Q: What is the target?

A: An EthD domain-containing protein from Pseudomonadota.

Q: The target sequence is: MNTVRPCEPSSLPPNPPFFEPLFDPDWRPPVSTPKTYVKRLGILRCKDGMSHQEFTEHWLKRHAALCLKLPGLRRYSVNLVDRARFPHFDYDGFSELWFDSEEALVSSLSSPEGKTLLADLPNFAKDVSPIISVEHQMLWP

The starting antibody Fv is: VH: EVQLVQSGAEVKKPGESLKISCKGSGYTFTEYAISWVRQMPGKGLEWMGFIRPKTGGTNYAPSFQGQVTISADKSISTAYLQWSSLKASDTAMYYCARNNILLPGEKDDSWGQGTLVTVSS VL: DIQMTQSPSSLSASVGDRVTITCRASQSVIVDLAWYQQKPGKAPKLLIYAAFFLQSGVPSRFSGSGSGTDFTLTISSLQPEDFATYYCQQYLSLPWTFGQGTKVEIK

A model of the two together, with the target as the first chain:
């Protein structure tokens, strides 16, 4: 009604403006429902003596190419801190790696591809903070 | 060359205070966390906590929270471990270590030589 | 907290023996595990990081394997300088925790 029509089934369908699915008993989620993944983050700081440009280039080109070879990897992103605007932020960026399960993550990182990926980290990072996170997709395409 | 040099051995009585030090050199001190590790006589290694000197942020293992204070003075590249009131059970070797375990480098590991603290009546 | 349990607590071995030390985590640490060697009166020395990788300067007779909850340090042919205590440590989750140690002694 607001006259909103969430729950007026007879003549007024509850159309979900923001939250339409909650008001229509016949509502169905879209065919491609969000999948629950196990996500590993790597929070990185640039190696001493390496420029931000060199760090970025190594990560996006060399390291990312190794990461794309990981078995079982479903999604992958690299998030770089905009150092021009945030020159004092403690970290230089973070990666996000999605897997179907923790078992898949473990198998991936212990594979030959995973070992090659991990062995590359000292070439451009001074430390990496590994994190396991549980992703809640609040709004997702 | 990365070095962590710790203060000398201490002999103390229960109830006394103590502050031991760990001075880092050969690297940018504020860019790496410093851990403290306890080793009681004849026992294994116990991670006590770390400090990030840039921010002063600390994290303590639960059994050491409230029992010790970890601090740093970044102007002299030094981390500290201190007790306000020592107990006989604090008798141990104490190591500082630069936290590069997450991404060990091509250089030597970065542990101090240890500080023996003896607390006896 | 993630508990790290080493086996055995101690062992006796001869020069040339193959030595295997195991480390079990109470919950998965993925591959975020290190192995240290400590000789009496000395600070620990990092041997293995990320479960598999030798630290610079560590002899190739040392190797690490395992993932998830079960990890192994292997010394393929024990040398006189390898008589020491060995510790595993997980670094995935705070608080970081060590195993209780495995003492390797001369038989």
């Amino acid at each position: 009604m607001n006259t909103v029509r969430p729950c007026e089934p007879s003549s007024l369908p509850p159309n979900p403006p923001f939250f339409e699915p909650l008001f229509d008993p016949d509502w169905r989620p879209p065919v491609s429902t969000p999948k629950t993944y196990v996500k590993r983050l790597g929070i990185l700081r640039c190696k001493d003596g390496m420029s931000h440009q060199e760090f970025t280039e190594h990560w996006l080109k060399r390291h990312a190419a190794l990461c794309l070879k990981l078995p079982g990897l479903r999604r992958y992103s690299v998030n770089l801190v905009d150092r021009a605007r945030f020159p004092h932020f403690d970290y230089d960026g973070f990666s996000e790696l999605w897997f179907d399960s923790e078992e898949a993550l473990v198998s991936s990182l212990s594979s030959p591809e995973g070992k090659t990926l991990l062995a590359d980290l000292p070439n451009f990072a001074k430390d990496v903070s590994p994190i396991i996170s549980v992703e809640h997709q609040m709004l997702w395409p | 060359e990365v070095q962590l040099v710790q203060s000398g051995a201490e002999v103390k009585k229960p109830g006394e205070s103590l502050k031991i030090s760990c001075k880092g050199s050969g690297y940018t001190f504020t860019e790496y966390a410093i851990s403290w590790v306890r080793q009681m006589p004849g026992k294994g290694l116990e991670w006590m906590g770390f400090i990030r000197p840039k921010t002063g942020g600390t994290n303590y293992a639960p059994s050491f929270q409230g029992q010790v204070t970890i601090s740093a003075d970044k102007s002299i590249s030094t981390a500290y471990l201190q007790w306000s009131s020592l107990k006989a059970s604090d008798t141990a070797m104490y190591y500082c270590a630069r936290n590069n375990i997450l991404l060990p480098g091509e250089k030597d590991d970065s542990w101090g030589q240890g500080t023996l603290v003896t607390v006896s009546s | 907290d993630i508990q790290m349990t080493q086996s055995p607590s101690s062992l006796s071995a001869s020069v040339g023996d193959r030595v295997t030390i195991t480390c079990r985590a109470s919950q998965s640490v993925i591959v975020d595990l290190a192995w240290y060697q400590q000789k009496p009166g000395k600070a620990p020395k990092l041997l293995i990081y990320a479960a598999f990788f030798l630290q610079s300067g560590v002899p190739s007779r040392f190797s690490g394997s395992g993932s998830g909850t079960d990890f192994t340090l292997t010394i393929s042919s024990l040398q006189p300088e390898d008589f020491a205590t060995y510790y595993c440590q997980q670094y995935l989750s705070l608080p970081w925790t060590f195993g209780q140690g495995t003492k390797v002694e001369i038989k």

Where is the site?

A: It spans a helical patch from Glu102 to Pro122, strand residues Arg40, Arg45 and Lys126 to Ile132, and loop residues including Asp48, Asp90 and Tyr91. Target residues have no prefix, H: and L: mark the antibody's heavy and light chains, and numbering is sequential along each chain. All structures and binding effects here are computed from modelled interfaces, not measured.

Q: How does the candidate with H: asparagine 100 to threonine and H: proline 104 to glutamine bind compared with the start?

A: It is predicted to bind more tightly and becomes the incumbent. The contacts in CDR-H3 do not explain why. Neither residue at H:100 makes a steady contact, H:104 trades a glancing touch on Pro122 for one on Lys126, and H:Leu103 loses Ala125 and Lys126.

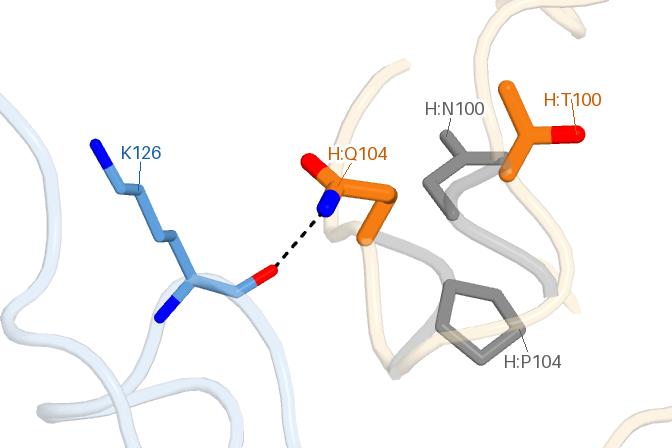
H: proline 104 to glutamine and H: asparagine 100 to threonine near Lys126, with old side chains gray, new ones orange and target residues blue. Each close-up shows one of several predicted models, with close polar atoms joined by dashes; the description keeps to bonds found in a majority of the models.

Q: With H: lysine 54 to arginine, L: isoleucine 30 to phenylalanine, L: aspartate 32 to serine and L: tyrosine 49 to arginine, would it lose grip?

A: Yes, its predicted grip loosens sharply, with no reliable placement on the target. In the incumbent, H:Lys54 pairs with Asp90, L:Asp32 pairs with Arg40, and L:Ile30 rests against Glu102, Leu105, Val106 and Ile132. Serine cannot keep a salt bridge and phenylalanine may crowd the helix, but their effects cannot be separated.

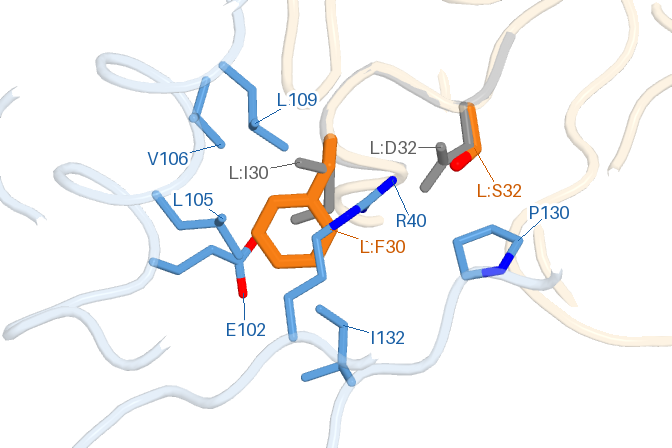
L: isoleucine 30 to phenylalanine and L: aspartate 32 to serine, overlaid on the earlier pose by Arg40, Leu105 and Val106.

Q: Does the candidate with L: serine 28 to glycine, L: aspartate 32 to glycine and L: tyrosine 49 to leucine lose affinity?

A: Yes, much predicted affinity is lost, and its position is uncertain. The glycines remove the side chains that hydrogen-bond to Glu102 and pair with Arg40, and may make CDR-L1 floppier. The framework residue L:Tyr49 only grazes Pro122.

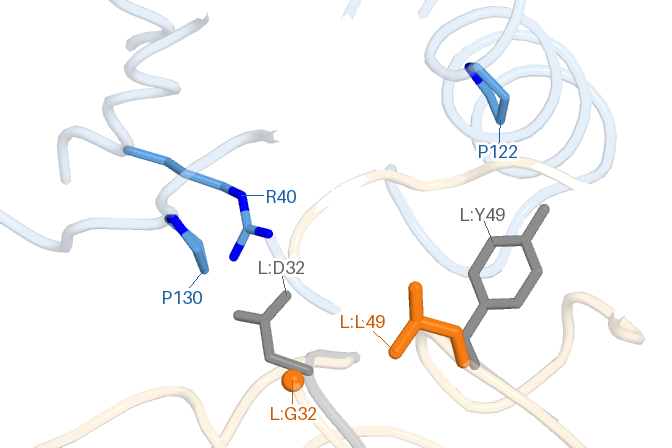
L: aspartate 32 to glycine and L: tyrosine 49 to leucine, overlaid on the earlier pose by Arg40, Pro122 and Pro130.

Q: Is H: lysine 54 to tyrosine, with L: phenylalanine 52 to methionine and L: tyrosine 91 to aspartate, worth pursuing?

A: No, it is predicted to bind far worse, without a dependable pose. Tyrosine lacks the charge to pair with Asp90, methionine replaces a ring lying against Ser110 and Lys115, and aspartate brings charge near nonpolar Pro130. Any could contribute.

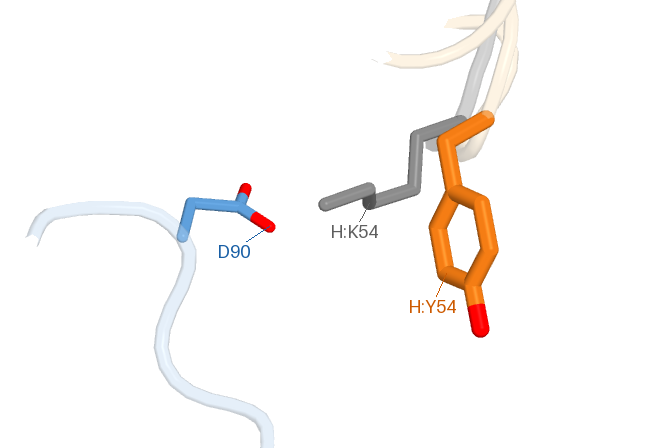
H: lysine 54 to tyrosine, overlaid on the earlier pose by Asp90.

Q: What's the verdict on H: arginine 52 to threonine, L: serine 28 to tyrosine and L: phenylalanine 52 to leucine?

A: Unfavourable, with much weaker predicted binding and no settled placement. H:Arg52, though close to positive Arg45, pairs with Asp90 and hydrogen-bonds to Tyr91; threonine is probably too short for either. Tyrosine may also be too bulky to keep L:Ser28's bond to Glu102.

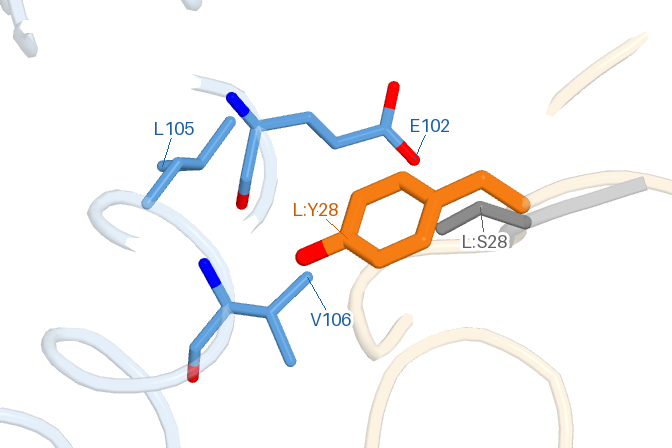
L: serine 28 to tyrosine, overlaid on the earlier pose by Glu102, Leu105 and Val106.

Q: How do H: glutamate 31 to tyrosine, H: leucine 103 to phenylalanine, L: isoleucine 30 to asparagine and L: valine 31 to phenylalanine compare with the incumbent?

A: This candidate is predicted to bind far more weakly, and its pose is unresolved. It gives up H:Glu31's salt bridges to Arg45 and Lys126. Asparagine plausibly suits the greasy Leu105 and Val106 poorly, and a ring may not fit where L:Val31 meets Leu109.

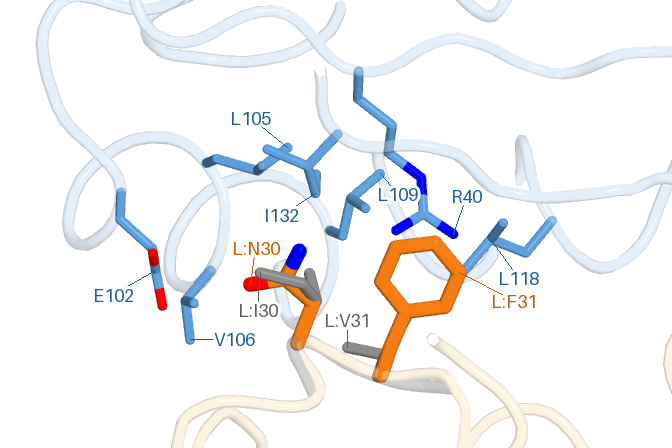
L: isoleucine 30 to asparagine and L: valine 31 to phenylalanine, overlaid on the earlier pose by Leu105, Val106 and Leu109.

Q: With H: arginine 52 to tryptophan, L: aspartate 32 to glutamate, L: phenylalanine 53 to histidine and L: leucine 92 to phenylalanine, would it lose grip?

A: Yes, its modelled grip loosens greatly, leaving no trustworthy pose. Tryptophan cannot pair with Asp90, and glutamate's extra length may misplace the charge facing Arg40. Nonpolar contacts are also at stake: L:Phe53 with Leu118 and Ala119, and L:Leu92 with Pro130 and Ile132.

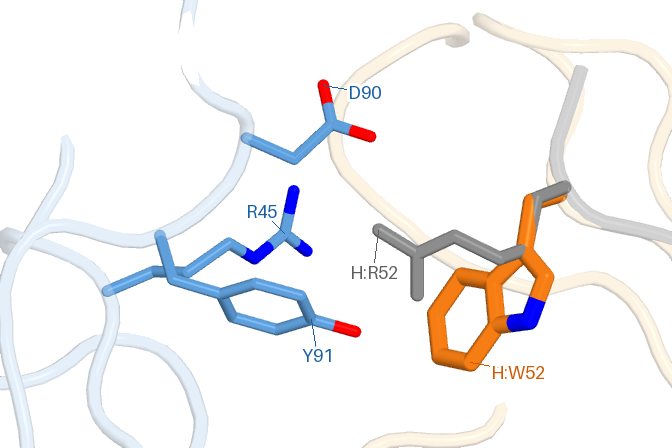
H: arginine 52 to tryptophan, overlaid on the earlier pose by Arg45, Asp90 and Tyr91.

Q: Does the candidate with H: arginine 52 to lysine, L: phenylalanine 52 to tryptophan and L: tyrosine 91 to isoleucine lose affinity?

A: No, it gains predicted affinity and becomes the incumbent. The larger ring of L:Trp52 keeps Ser110 and Lys115 and adds Leu109 and Leu118. H:Lys52 loses the Asp90 bridge and only brushes Tyr91, but no longer sits close to Arg45. L:Ile91 has no steady contact. Broader nonpolar contact and less repulsion could both help.

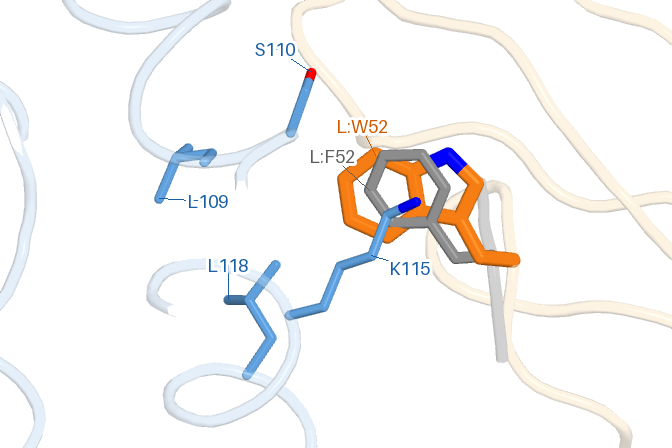
L: phenylalanine 52 to tryptophan beside Leu109, Ser110, Lys115 and Leu118.

Q: Is H: glutamate 31 to serine, with H: glutamine 104 to histidine, L: isoleucine 30 to tyrosine and L: tryptophan 52 to glutamine, worth pursuing?

A: No, predicted binding is far worse, and no pose is convincing. Two salt bridges go, H:Gln104's hydrogen bond to the Lys126 backbone is at risk, and both light-chain substitutions bring polar groups against largely nonpolar helix surfaces.

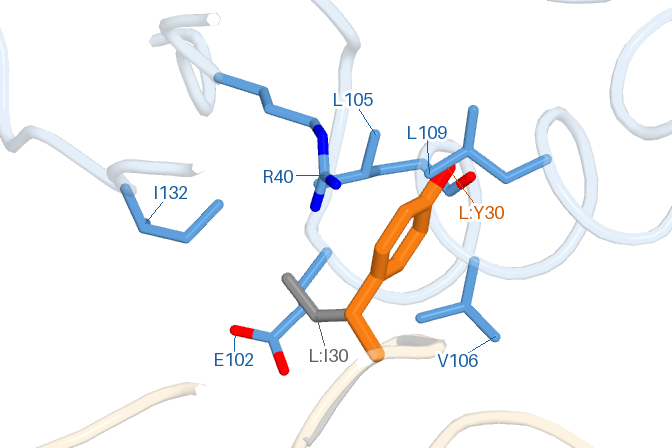
L: isoleucine 30 to tyrosine, overlaid on the earlier pose by Leu105, Val106 and Ile132.

Q: What's the verdict on H: glutamate 31 to glutamine, H: threonine 55 to tyrosine, H: leucine 102 to methionine and H: leucine 103 to phenylalanine?

A: Neutral. Predicted binding is about unchanged, so the incumbent stays. H:Gln31 loses the salt bridges but hydrogen-bonds to Arg45 and Lys126. H:Tyr55 leans on Asp90, H:Met102 adds Leu118, and H:Phe103 adds Pro122. These contacts may offset the lost charge, or neither change may matter much.

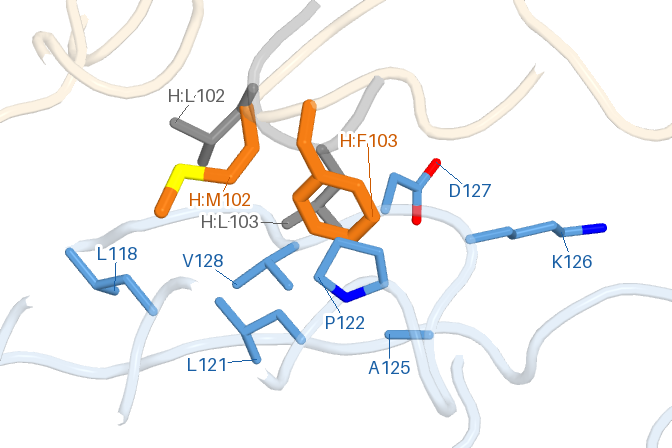
H: leucine 103 to phenylalanine and H: leucine 102 to methionine beside Leu118, Pro122 and Val128.

Q: How do H: threonine 100 to arginine and L: aspartate 32 to asparagine compare with the incumbent?

A: Predicted binding is much weaker, with no credible placement. H:Thr100 rests against Asp127 in the incumbent, and a long, positive arginine may crowd nearby Arg45 and Lys126. Asparagine keeps aspartate's shape but lacks its charge for Arg40.

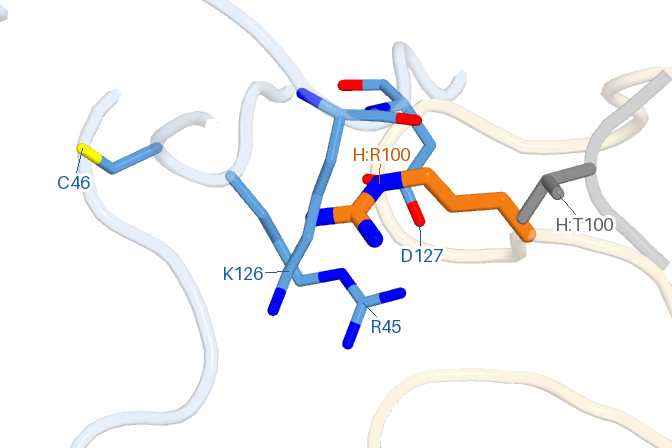
H: threonine 100 to arginine, overlaid on the earlier pose by Arg45, Lys126 and Asp127.

Q: With H: leucine 103 to isoleucine, L: tryptophan 52 to phenylalanine, L: phenylalanine 53 to leucine and L: tryptophan 96 to tyrosine, would it lose grip?

A: No, its predicted grip tightens, making it the incumbent. The contacts do not account for this. H:Ile103 loses leucine's contacts with Leu121 and Ala125 through Val128, L:Phe52 loses Leu109, and L:Leu53 loses Lys115, though both light-chain residues keep Leu118. Neither residue at L:96 steadily touches the target.

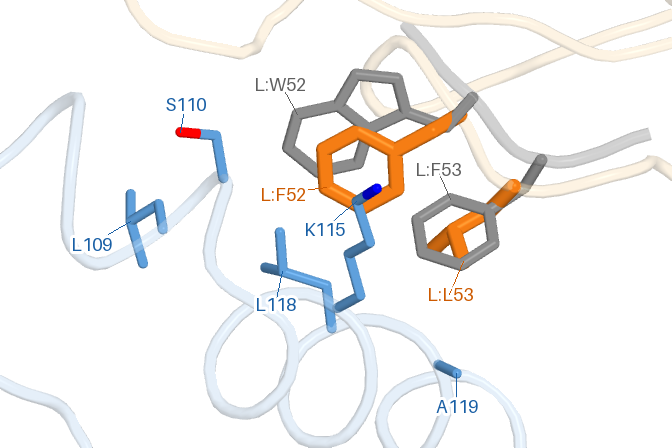
L: tryptophan 52 to phenylalanine and L: phenylalanine 53 to leucine beside Leu109, Lys115, Leu118 and Ala119.

Q: Does the candidate with H: lysine 52 to arginine, H: threonine 55 to asparagine, H: isoleucine 101 to valine and H: glutamate 106 to aspartate lose affinity?

A: No, predicted affinity is roughly preserved, and the incumbent stays. H:Val101 gains contact with Asp127, perhaps offset by H:Arg52 losing lysine's hydrogen bond to Tyr91 and H:Asp106 approaching the like-charged Asp48. H:Asn55 gives up only a faint contact with Asp90.

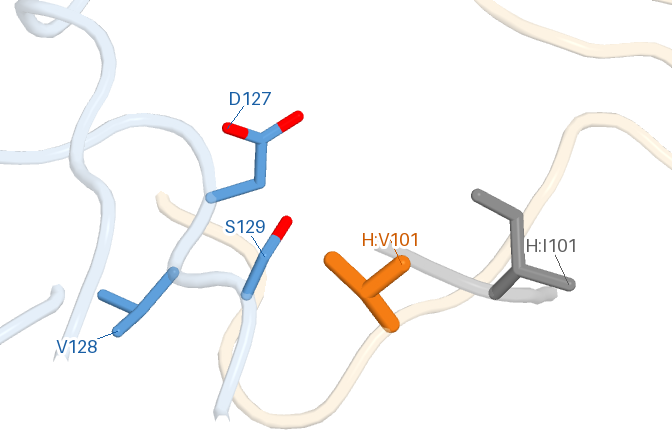
H: isoleucine 101 to valine beside Asp127, Val128 and Ser129.

Q: Is L: isoleucine 30 to valine with L: phenylalanine 52 to leucine worth pursuing?

A: Not for binding, which is predicted to be about the same. L:Val30 keeps Leu105 and Val106 but loses Ile132, and L:Leu52 loses Leu118. Neighbours may compensate: L:Leu92 reaches Ile132, L:Leu53 meets Lys115, and L:Ser67 hydrogen-bonds to Ser110.

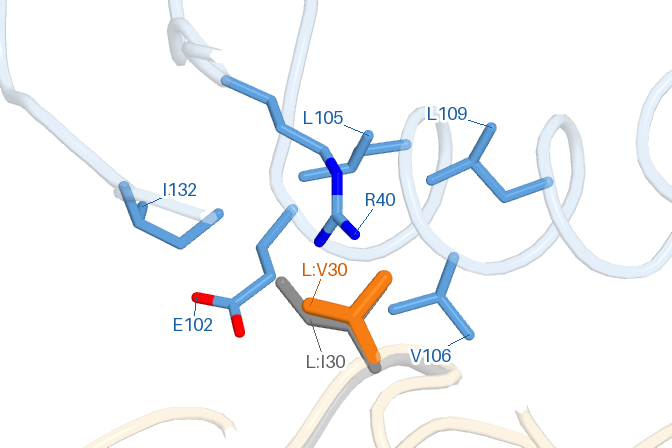
L: isoleucine 30 to valine beside Leu105, Val106 and Ile132.

Q: Which design is best overall?

A: The last incumbent, carrying H:Lys52, H:Thr100, H:Ile103, H:Gln104, L:Leu53, L:Ile91 and L:Tyr96. It is predicted to bind far better than the start, with a moderately confident interface.

Its sequence is: VH: EVQLVQSGAEVKKPGESLKISCKGSGYTFTEYAISWVRQMPGKGLEWMGFIKPKTGGTNYAPSFQGQVTISADKSISTAYLQWSSLKASDTAMYYCARNTILIQGEKDDSWGQGTLVTVSS VL: DIQMTQSPSSLSASVGDRVTITCRASQSVIVDLAWYQQKPGKAPKLLIYAAFLLQSGVPSRFSGSGSGTDFTLTISSLQPEDFATYYCQQILSLPYTFGQGTKVEIK

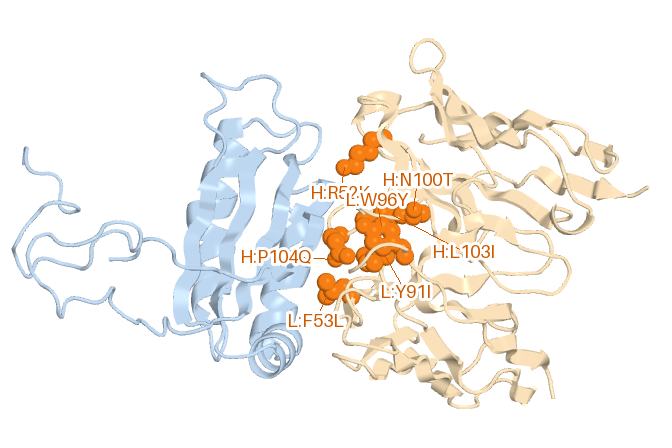
The final complex, with the target pale blue, the binder pale orange and side chains differing from the start as orange spheres.

Q: What does this target want from a binder?

A: The predictions favour nonpolar contacts flanked by matched charges, though substitutions always come in groups, so each preference is an inference. The helical patch suits compact aliphatic residues at L:30 and L:31, phenylalanine, tryptophan or leucine at L:52, and leucine or phenylalanine at L:53. L:Leu92 covers Pro130, and CDR-H3 meets Asp127 and Val128, accepting several hydrophobic residues at H:103.

The polar partners are L:Asp32 for Arg40, L:Ser28 for Glu102, H:Lys54 for Asp90, H:Tyr32 for Asp48, lysine or arginine at H:52 near Tyr91, and glutamate or glutamine at H:31 for Arg45 and Lys126.

The predictions argue against aromatic or polar residues at L:30, removing the positive charge at H:52, and especially replacing L:Asp32: every candidate that does so, even with glutamate or asparagine, is predicted to bind far worse.